The target is the serine/threonine-protein kinase RsbW from Nocardioides scoriae. Its site is largely helical, with acidic side chains beside a hydrophobic patch.

Target sequence: MTSTSVVTPEGPTVSNRPDVELRLPAESAYVAVLRMTTAGLAARLDFTLDDIEDLRMAVGEACALVLEHASARGDLRASFDLSDGSIRVSISADSEPGSEPDSDSFGWQVLTALTSDVRTHREGALLWVSFTVRSSITA

The binder is a nanobody of 116 residues, starting as: QVQLVESGGGLVRTGGSLRLSCAASGSSDTISLFKWYRQAPGLQREWIATILSETKIKYASSVEGRFTGSRENEETVYLYLNNLEPEDTAVYYCEVLIFGSREAYWGQGTQVTVSS

The predicted pose of the binder on its target:
């Protein structure tokens, strides 16, 4: 099975792959790795220090949401899609069947306040949360 | 204990304008952000705006372009309601979040009534 290597016309970005992916143990100690990676990526997007802190906090809250009911032997996964002045983050973990992020929780409120286009999805055992943060440096 | 007081509601005709205010008091921690919501009788509460700072303000699509938020200081925000329509009739609520203590507080609301 092969895909076309050169099909890109000029114009919109056609990348469907995450720019960065991480797979880590589903343990709180590894959330710090996600936060550090996020800060490093944001530094390349002309984010202010406040933007980076908001993004780091959002990553922490999203991790907490997917880990709340995480299976003991599962993974914590993150993917990052970078665009001009923005970053889309998707975080997932293997979770107990039927569990859902608590949309009434304080963490959910923080996540939705600091970011945009927050979505959740369950795909088999994976529960994922995704969101976008845009740089405040636009003018 | 944090207390929130909304004010500025009232009766206004279609096309009119109002300024709502939300004043917080009693917090020992820095208030991280303010949110505005509204609730019409028999309907679910609707998020309107989130005011993170003087320059970072987010709006629901239903009110974008008509409503403008502002943050006067650490304890006070405003919501300017312009080009009001009868469907904007609701009780408008303010909420604050304090990230450090992970606490949220609500006000009692201020009534906005838009007549045709």
């Amino acid at each position: 099975m092969t895909s076309t290597s050169v099909v890109t016309p000029e114009g919109p970005t056609v990348s469907n792959r995450p720019d960065v992916e991480l797979r880590l143990p589903a343990e709180s100690a590894y959330v710090a790795v996600l936060r550090m990676t996020t800060a490093g990526l944001a530094a390349r997007l002309d984010f202010t220090l406040d933007d980076i802190e908001d993004l780091r906090m959002a990553v922490g809250e999203a991790c907490a949401l997917v880990l709340e009911h995480a299976s003991a032997r599962g993974d914590l996964r993150a993917s990052f899609d970078l665009s001009d002045g923005s970053i889309r983050v998707s975080i997932s973990a293997d979770s107990e069947p039927g569990s859902e992020p608590d949309s009434d929780s304080f963490g959910w409120q923080v996540l939705t306040a600091l970011t945009s286009d927050v979505r959740t999805h369950r795909e088999g055992a994976l529960l994922w949360v995704s969101f976008t943060v845009r740089s405040s440096i636009t003018a | 204990q944090v207390q929130l007081v909304e004010s500025g509601g009232g009766l206004v005709r279609t096309g009119g304008s109002l300024r709502l205010s939300c004043a917080a008091s009693g917090s020992s921690d820095t208030i991280s952000l303010f949110k505005w919501y509204r609730q019409a009788p028999g309907l679910q509460r609707e998020w309107i705006a989130t005011i993170l700072s003087e320059t970072k303000i987010k709006y629901a699509s239903s009110v974008e372009g008509r409503f403008t938020g502002s943050r006067e200081n650490e304890e006070t925000v405003y919501l300017y309601l312009n080009n009001l329509e009868p469907e904007d009739t609701a009780v408008y609520y303010c909420e604050v979040l304090i990230f450090g203590s992970r606490e949220a507080y609500w006000g009692q609301g201020t009534q906005v009534t838009v007549s045709s």

Residues are numbered sequentially along each chain, not by an antibody scheme. All structures and all shifts in binding come from computation, and none has been checked by experiment. Edited residues always belong to the binder, and each mutant is built from and compared with the incumbent, the best design so far.

## Mutant 1

Arginine replaces Leu33, glycine Leu52 and proline Glu103. Both leucines graze target Ala113, Leu52 also target Leu114, and Glu103 target Phe106. Is the predicted effect on affinity positive, negative or null?

Prediction: Strongly negative. No reliable pose emerges, and such light original contacts do not explain so large a loss.

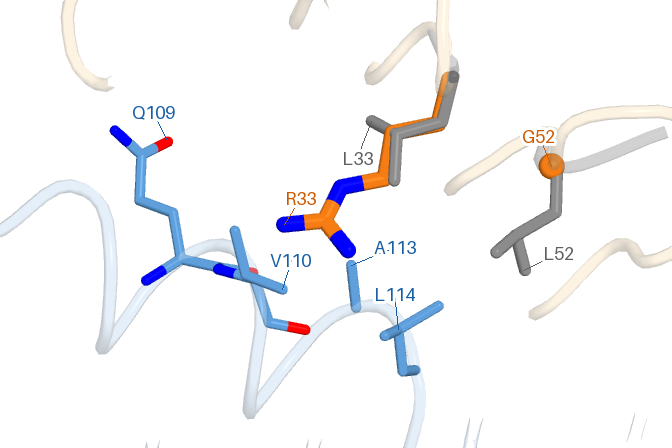
Arginine in place of Leu33 and glycine in place of Leu52, overlaid on the earlier pose, with old side chains gray, new ones orange, and target Gln109, Val110, Ala113 and Leu114 blue. The close-ups each come from a single predicted structure, whose polar contacts are dashed; the text goes by what most predictions agree on, which may be fewer bonds.

## Mutant 2

Isoleucine replaces Leu33, Lys58 and Phe99, and aspartate replaces Arg102. Leu33 grazes target Ala113, Lys58 hydrogen-bonds to the target backbone, Phe99 covers the hydrophobic patch, and Arg102 pairs with target Glu61. True or false: the binder is no longer expected to bind as well as the incumbent.

Prediction: True, it binds far less well. Its placement is uncertain, but aspartate would plausibly repel target Glu61.

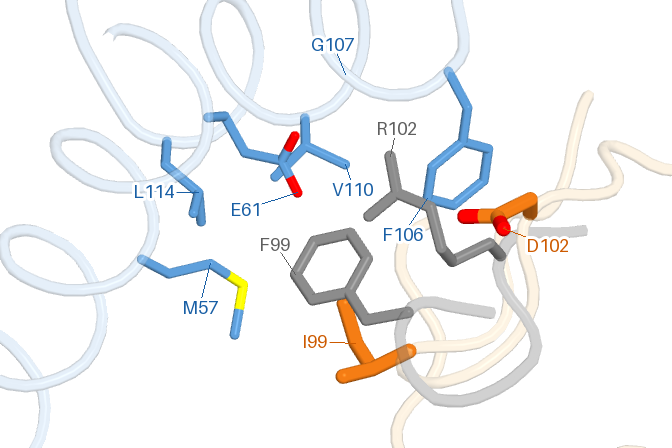
Isoleucine in place of Phe99 and aspartate in place of Arg102, overlaid near target Met57, Glu61 and Phe106.

## Mutant 3

Serine replaces Glu95, valine both Ile98 and Phe99, and proline Glu103. Only Phe99 makes substantial contact, against target Met57, Phe106, Val110 and Leu114. Does this leave modelled binding better or worse?

Prediction: Much worse, with no dependable pose. Valine may be too short for the patch, and proline may distort CDR3.

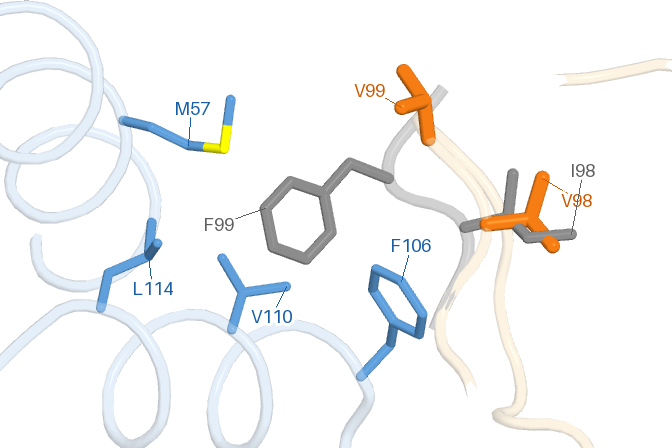
Valine in place of Phe99 and Ile98, overlaid near target Met57, Phe106, Val110 and Leu114.

## Mutant 4

Glutamine replaces Lys58, tyrosine both Glu95 and Glu103, and valine Ile98. Lys58 hydrogen-bonds to the backbone of target Ala113 and Thr115; the others only skim the target. Is predicted binding lost?

Prediction: Yes, it declines sharply. New contacts cannot be assigned, though losing lysine's reach and charge could contribute.

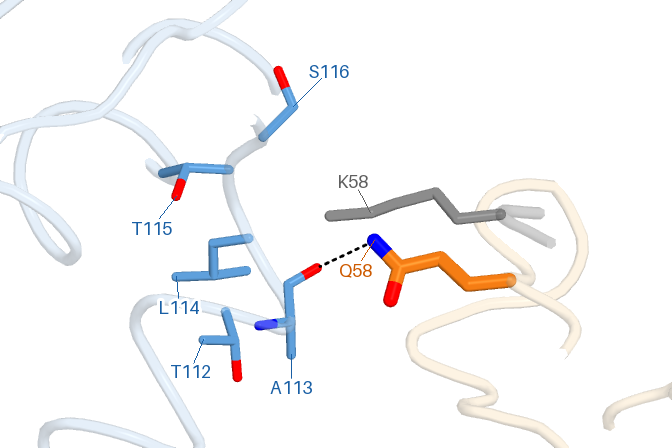
Glutamine in place of Lys58, near target Ala113, Leu114 and Thr115.

## Mutant 5

Leucine replaces Thr50, which brushes target Ala113. Arginine replaces Ile98 and threonine Glu103, both at the fringe of target Phe106. What happens to computed binding?

Prediction: It likely falls a long way. No pose is trustworthy, and the old contacts say little; perhaps leucine crowds target Ala113.

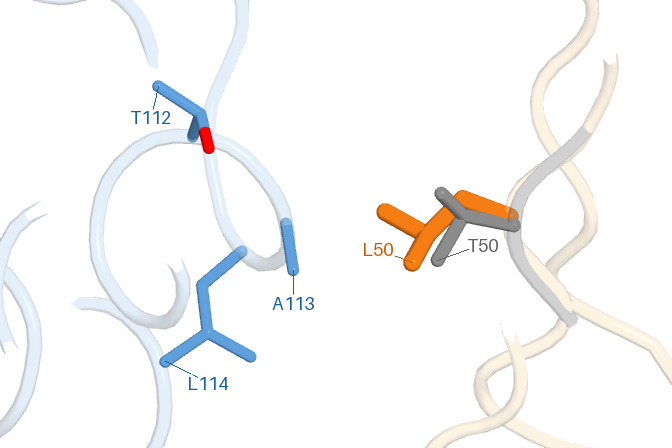
Leucine in place of Thr50, overlaid near target Thr112, Ala113 and Leu114.

## Mutant 6

Asparagine replaces Lys58, glutamine Glu95 and tyrosine Arg102. Lys58 holds the target backbone, Glu95 grazes target Gln109, and Arg102 meets target Glu61 and Phe106. A colleague expects poorer binding than the incumbent's. Do you agree?

Prediction: Yes, binding is far poorer, and the pose is unresolved. Tyrosine cannot replace arginine's salt bridge, which may be part of the cost.

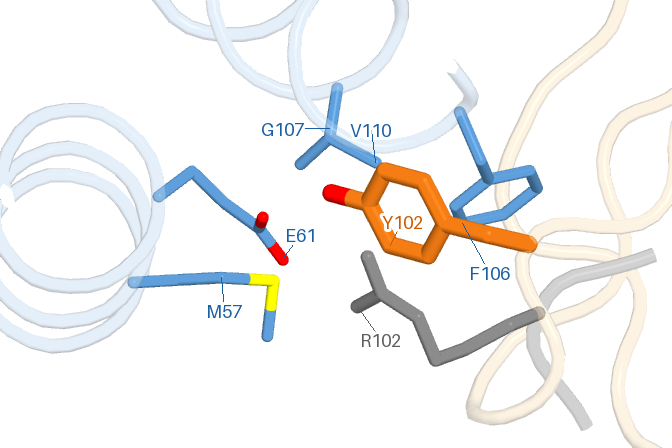
Tyrosine in place of Arg102, overlaid near target Glu61 and Phe106.

## Mutant 7

Glutamate replaces Phe99, lysine Arg102 and glycine Ala104. All three old residues touch target Phe106, Ala104 only faintly. Is the expected effect on affinity positive, negative or null?

Prediction: Negative by a wide margin, without a credible pose. Lysine preserves the charge at 102, so suspicion falls first on placing glutamate against a hydrophobic patch.

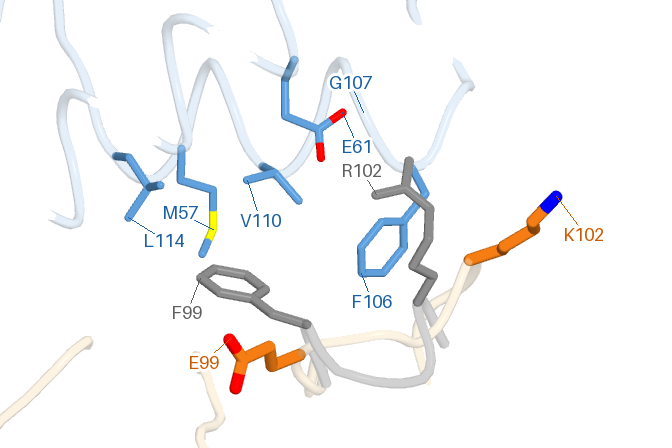
Glutamate in place of Phe99 and lysine in place of Arg102, overlaid near target Met57, Glu61 and Phe106.

## Mutant 8

Glutamate replaces Lys35, lysine Leu97 and tyrosine Glu103. Leu97 rests against target Phe106 and Gln109, while the other two make glancing contacts. True or false: modelled binding no longer matches the incumbent's.

Prediction: True, it is much weaker. The binder finds no convincing placement; burying lysine at 97 or reversing the charge at 35 could be responsible.

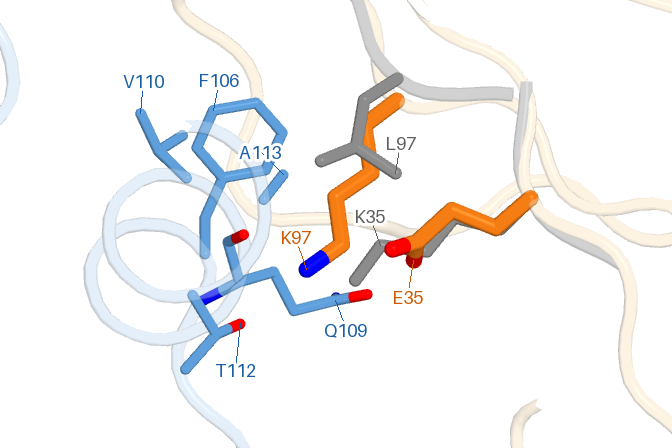
Lysine in place of Leu97 and glutamate in place of Lys35, overlaid near target Phe106, Gln109 and Ala113.

## Mutant 9

Leucine replaces Thr50, serine Lys58 and threonine Arg102. Thr50 skims target Ala113, Lys58 bonds to its backbone, and Arg102 pairs with target Glu61. Is predicted binding better or worse?

Prediction: Far worse, with no clear pose. Short, neutral side chains probably cannot reach the partners of the two long, basic ones.

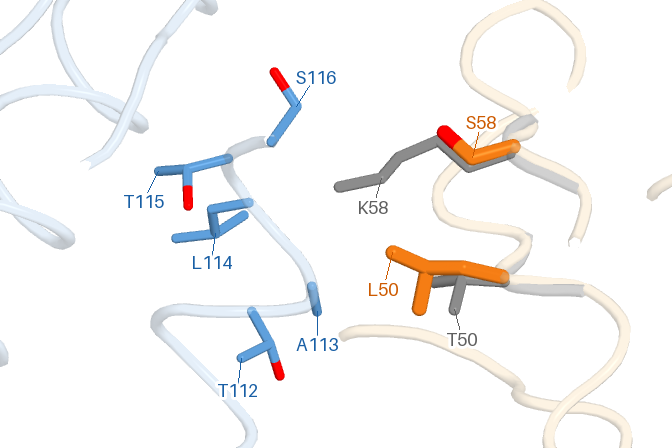
Serine in place of Lys58 and leucine in place of Thr50, overlaid near target Ala113 and Thr115.

## Mutant 10

Tyrosine replaces Leu33, serine Gly100 and arginine Glu103. Leu33 grazes target Ala113, Glu103 grazes target Phe106, and Gly100 has no lasting contact. Is computed binding lost?

Prediction: No, it is gained, and all three edits pass into the new incumbent. Tyr33 lies against target Leu114. Binder Lys35 gains a hydrogen bond to the backbone of target Gln109, and both Lys35 and Thr50 settle against target Ala113. Ser100 and Arg103 add no contact. The larger ring may seat the binder more snugly, although no edit is tested alone.

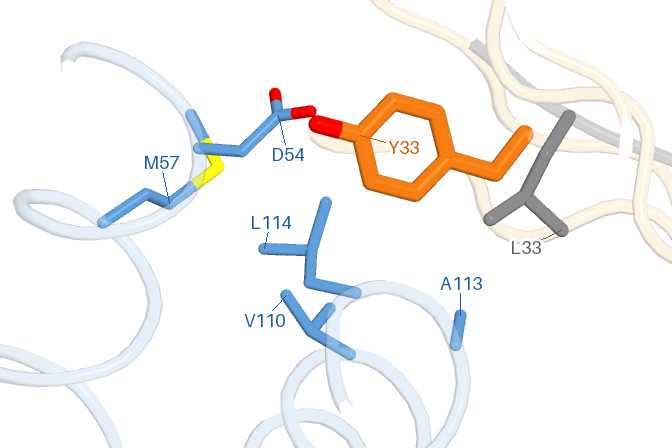
Tyrosine in place of Leu33, near target Met57, Ala113 and Leu114.

## Mutant 11

Phenylalanine replaces Tyr33, leucine Thr50, and tyrosine both Leu97 and Arg102. Their respective target partners include Leu114, Ala113, Val110 and Glu61. What happens to modelled binding?

Prediction: It likely drops steeply. No firm pose is found; extra bulk at 50 and 97 and the missing charge at 102 are all plausible causes.

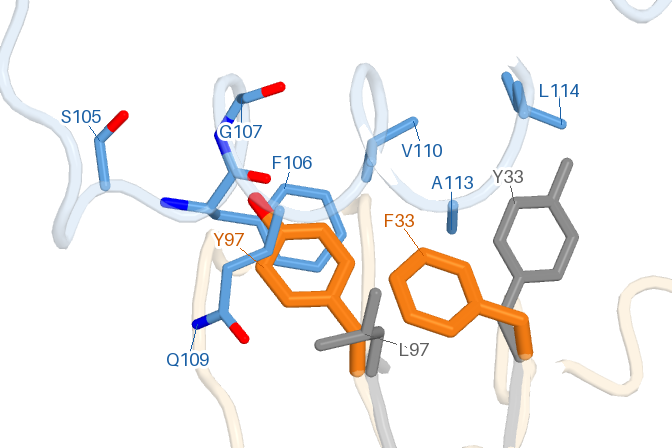
Phenylalanine in place of Tyr33 and tyrosine in place of Leu97, overlaid near target Phe106, Val110 and Leu114.

## Mutant 12

Proline replaces Tyr33, serine Lys35, alanine Leu97 and tyrosine Phe99. Lys35 bonds to the backbone of target Gln109, and the others cover the hydrophobic patch. Is a colleague justified in expecting weaker binding?

Prediction: Yes, it is much weaker, and the pose is indeterminate. Shrinking three interface side chains probably removes too much contact.

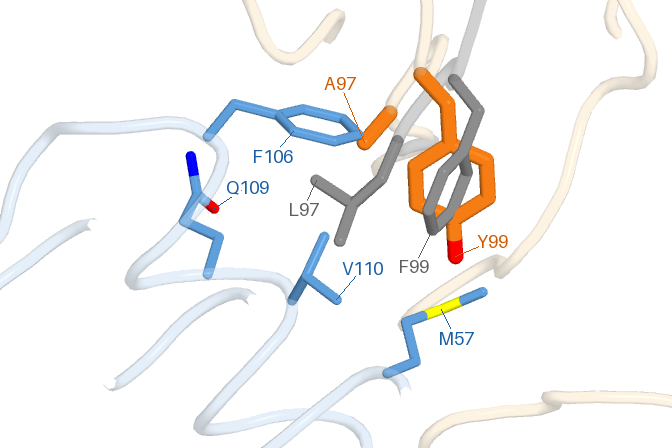
Tyrosine in place of Phe99 and alanine in place of Leu97, overlaid near target Met57, Phe106, Gln109 and Val110.

## Mutant 13

Serine replaces Leu52, tyrosine Lys56, leucine Glu95 and isoleucine Leu97. The old leucines sit on the hydrophobic patch, Lys56 forms salt bridges with target Asp51 and Asp54, and Glu95 brushes target Gln109. Is the computed effect on affinity positive, negative or null?

Prediction: Heavily negative, with no reliable pose. CDR2 may lose both its hydrophobic and its charged footholds.

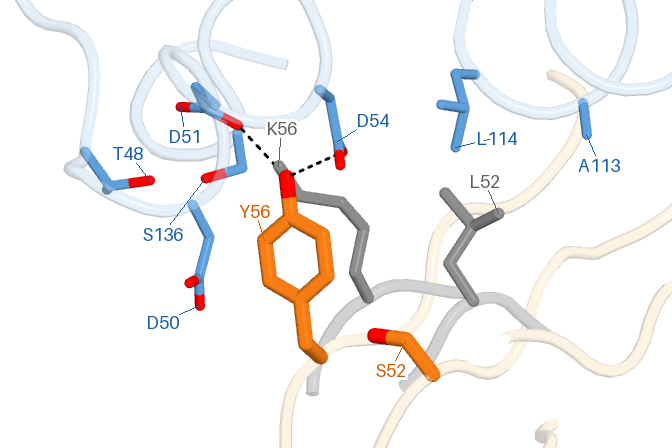
Tyrosine in place of Lys56 and serine in place of Leu52, near target Asp51, Asp54 and Leu114.

## Mutant 14

Asparagine replaces Tyr33, isoleucine Thr50 and glycine Arg103. The old residues meet target Leu114, Ala113 and, marginally, Phe106, respectively. True or false: predicted binding falls short of the incumbent's.

Prediction: True, far short. The placement is doubtful, but asparagine offers little hydrophobic surface, and position 50 may again lack room.

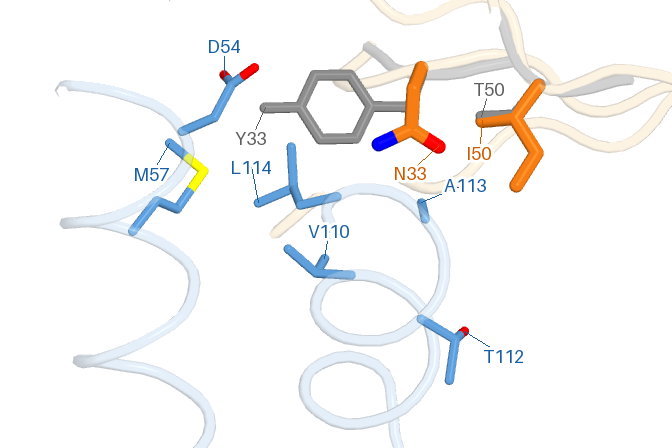
Asparagine in place of Tyr33 and isoleucine in place of Thr50, overlaid near target Ala113 and Leu114.

## Mutant 15

Aspartate replaces Ile31, histidine Lys56, and leucine both Glu95 and Phe99. Ile31 has no stable contact, Lys56 pairs with target Asp51 and Asp54, Glu95 grazes target Gln109, and Phe99 covers target Met57, Phe106 and Val110. Is modelled binding better or worse?

Prediction: Better, and this mutant becomes the incumbent with all four edits. His56 lies against target Asp50 and Asp54, hydrogen-bonding to the latter. Leu95 presses on target Gln109, Leu99 keeps only target Phe106, and Asp31 stays unengaged. Binder Lys58 exchanges its backbone bonds to target Ala113 and Thr115 for a salt bridge with target Asp54, while binder Leu52 lets go of Ala113.

The rearranged polar contacts and new packing may outweigh the losses. Leu95 also appears in mutant 13, so it does not guarantee a gain.

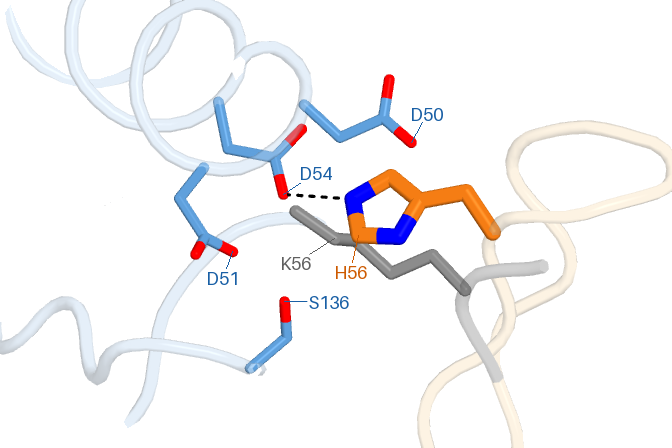
Histidine in place of Lys56, near target Asp50, Asp51 and Asp54.

## Mutant 16

Tryptophan replaces Tyr33, lysine His56, glutamate Leu95 and valine Ile98. Tyr33 touches target Met57 and Leu114, His56 target Asp50 and Asp54, and Leu95 target Gln109; Ile98 skims target Phe106. A colleague predicts poorer binding. Is that so?

Prediction: Yes, it is poorer. Trp33 spreads across target Met57, Val110, Ala113 and Leu114, and Lys56 pairs with target Asp54, but Glu95 and Val98 hardly reach the target. Binder Lys58 trades its salt bridge for a backbone bond to target Ala113, and binder Leu52 and Leu97 lose target Leu114 and Val110, respectively. The bigger ring may displace its neighbours, or the two reversions may undo the earlier gain.

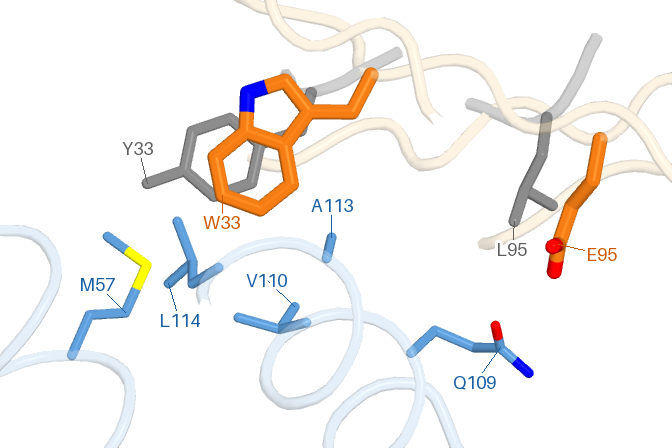
Tryptophan in place of Tyr33 and glutamate in place of Leu95, near target Met57, Gln109 and Leu114.

## Mutant 17

Phenylalanine replaces Tyr33 and Leu52, both touching target Leu114. Leucine replaces Ile98, which grazes target Phe106, and valine replaces Leu99, which rests on it. Is predicted binding lost?

Prediction: Yes, it declines greatly. Phe33 shifts from target Met57 and Leu114 to Val110, while Phe52 keeps Leu114. Leu98 and Val99 scarcely reach target Phe106, and binder His56 loses its packing against target Asp54. Tyrosine's hydroxyl may help orient the ring, and valine again looks too short at 99.

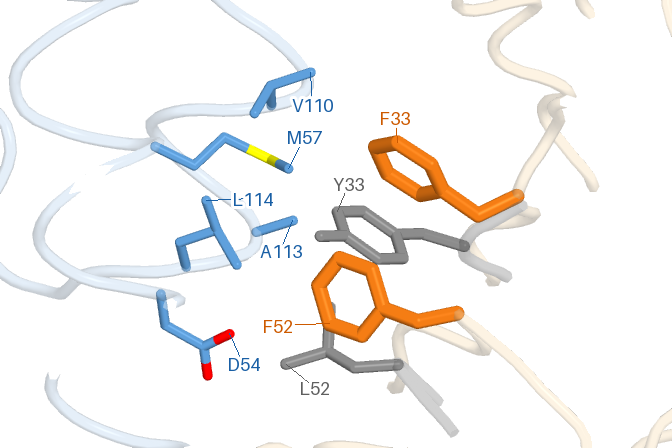
Phenylalanine in place of Tyr33 and Leu52, near target Met57, Val110 and Leu114.

## Mutant 18

Alanine replaces Thr30 and Ser32, neither in lasting contact, and valine replaces Ile98, which brushes target Phe106. What happens to computed binding?

Prediction: It likely stays put, and the incumbent is retained. The alanines remain unengaged and Val98 keeps the faint contact, suggesting that these positions tolerate modest edits.

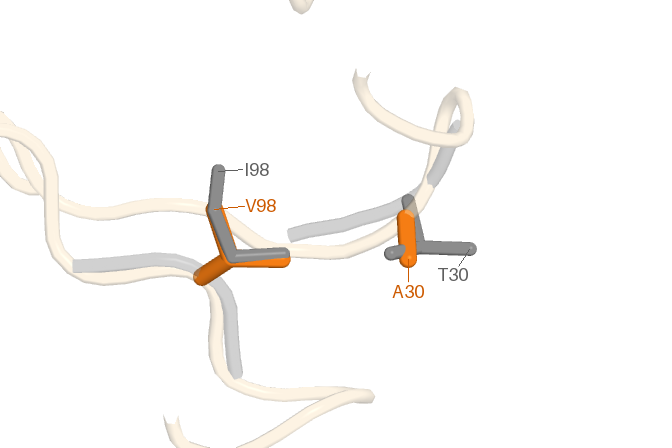
Valine in place of Ile98 and alanine in place of Thr30, with no target residue near enough to draw.

## What the target wants

The best design is mutant 15, which also carries the edits of mutant 10: QVQLVESGGGLVRTGGSLRLSCAASGSSDTDSYFKWYRQAPGLQREWIATILSETHIKYASSVEGRFTGSRENEETVYLYLNNLEPEDTAVYYCLVLILSSRRAYWGQGTQVTVSS

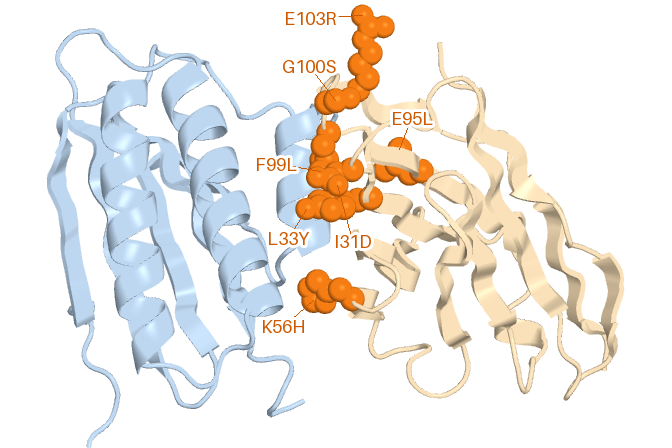
The final complex, with the target pale blue, the binder pale orange, and side chains that differ from the start as orange spheres.

This design is predicted to bind better than the start, with moderate confidence in its interface. Because every mutant combines edits, preferences at single positions are inferences.

On the hydrophobic side, the predictions favor binder Tyr33 against target Met57 and Leu114, and a compact Thr50 against target Ala113. Binder leucines supply the rest: Leu52 on target Leu114, Leu95 on target Gln109, Leu97 across target Phe106, Gln109 and Val110, and Leu99 on target Phe106, where phenylalanine also serves.

On the polar side, they favor hydrogen-bond donors and positive charge: binder His56 and Lys58 at target Asp54, binder Arg102 at target Glu61, and binder Lys35 at target Gln109 and Thr112.

They disfavor combinations that put charge at binder positions 97 or 99, shorten 99 to valine, enlarge Thr50, or replace Tyr33, Lys35, Leu52, Leu97, Lys58 or Arg102.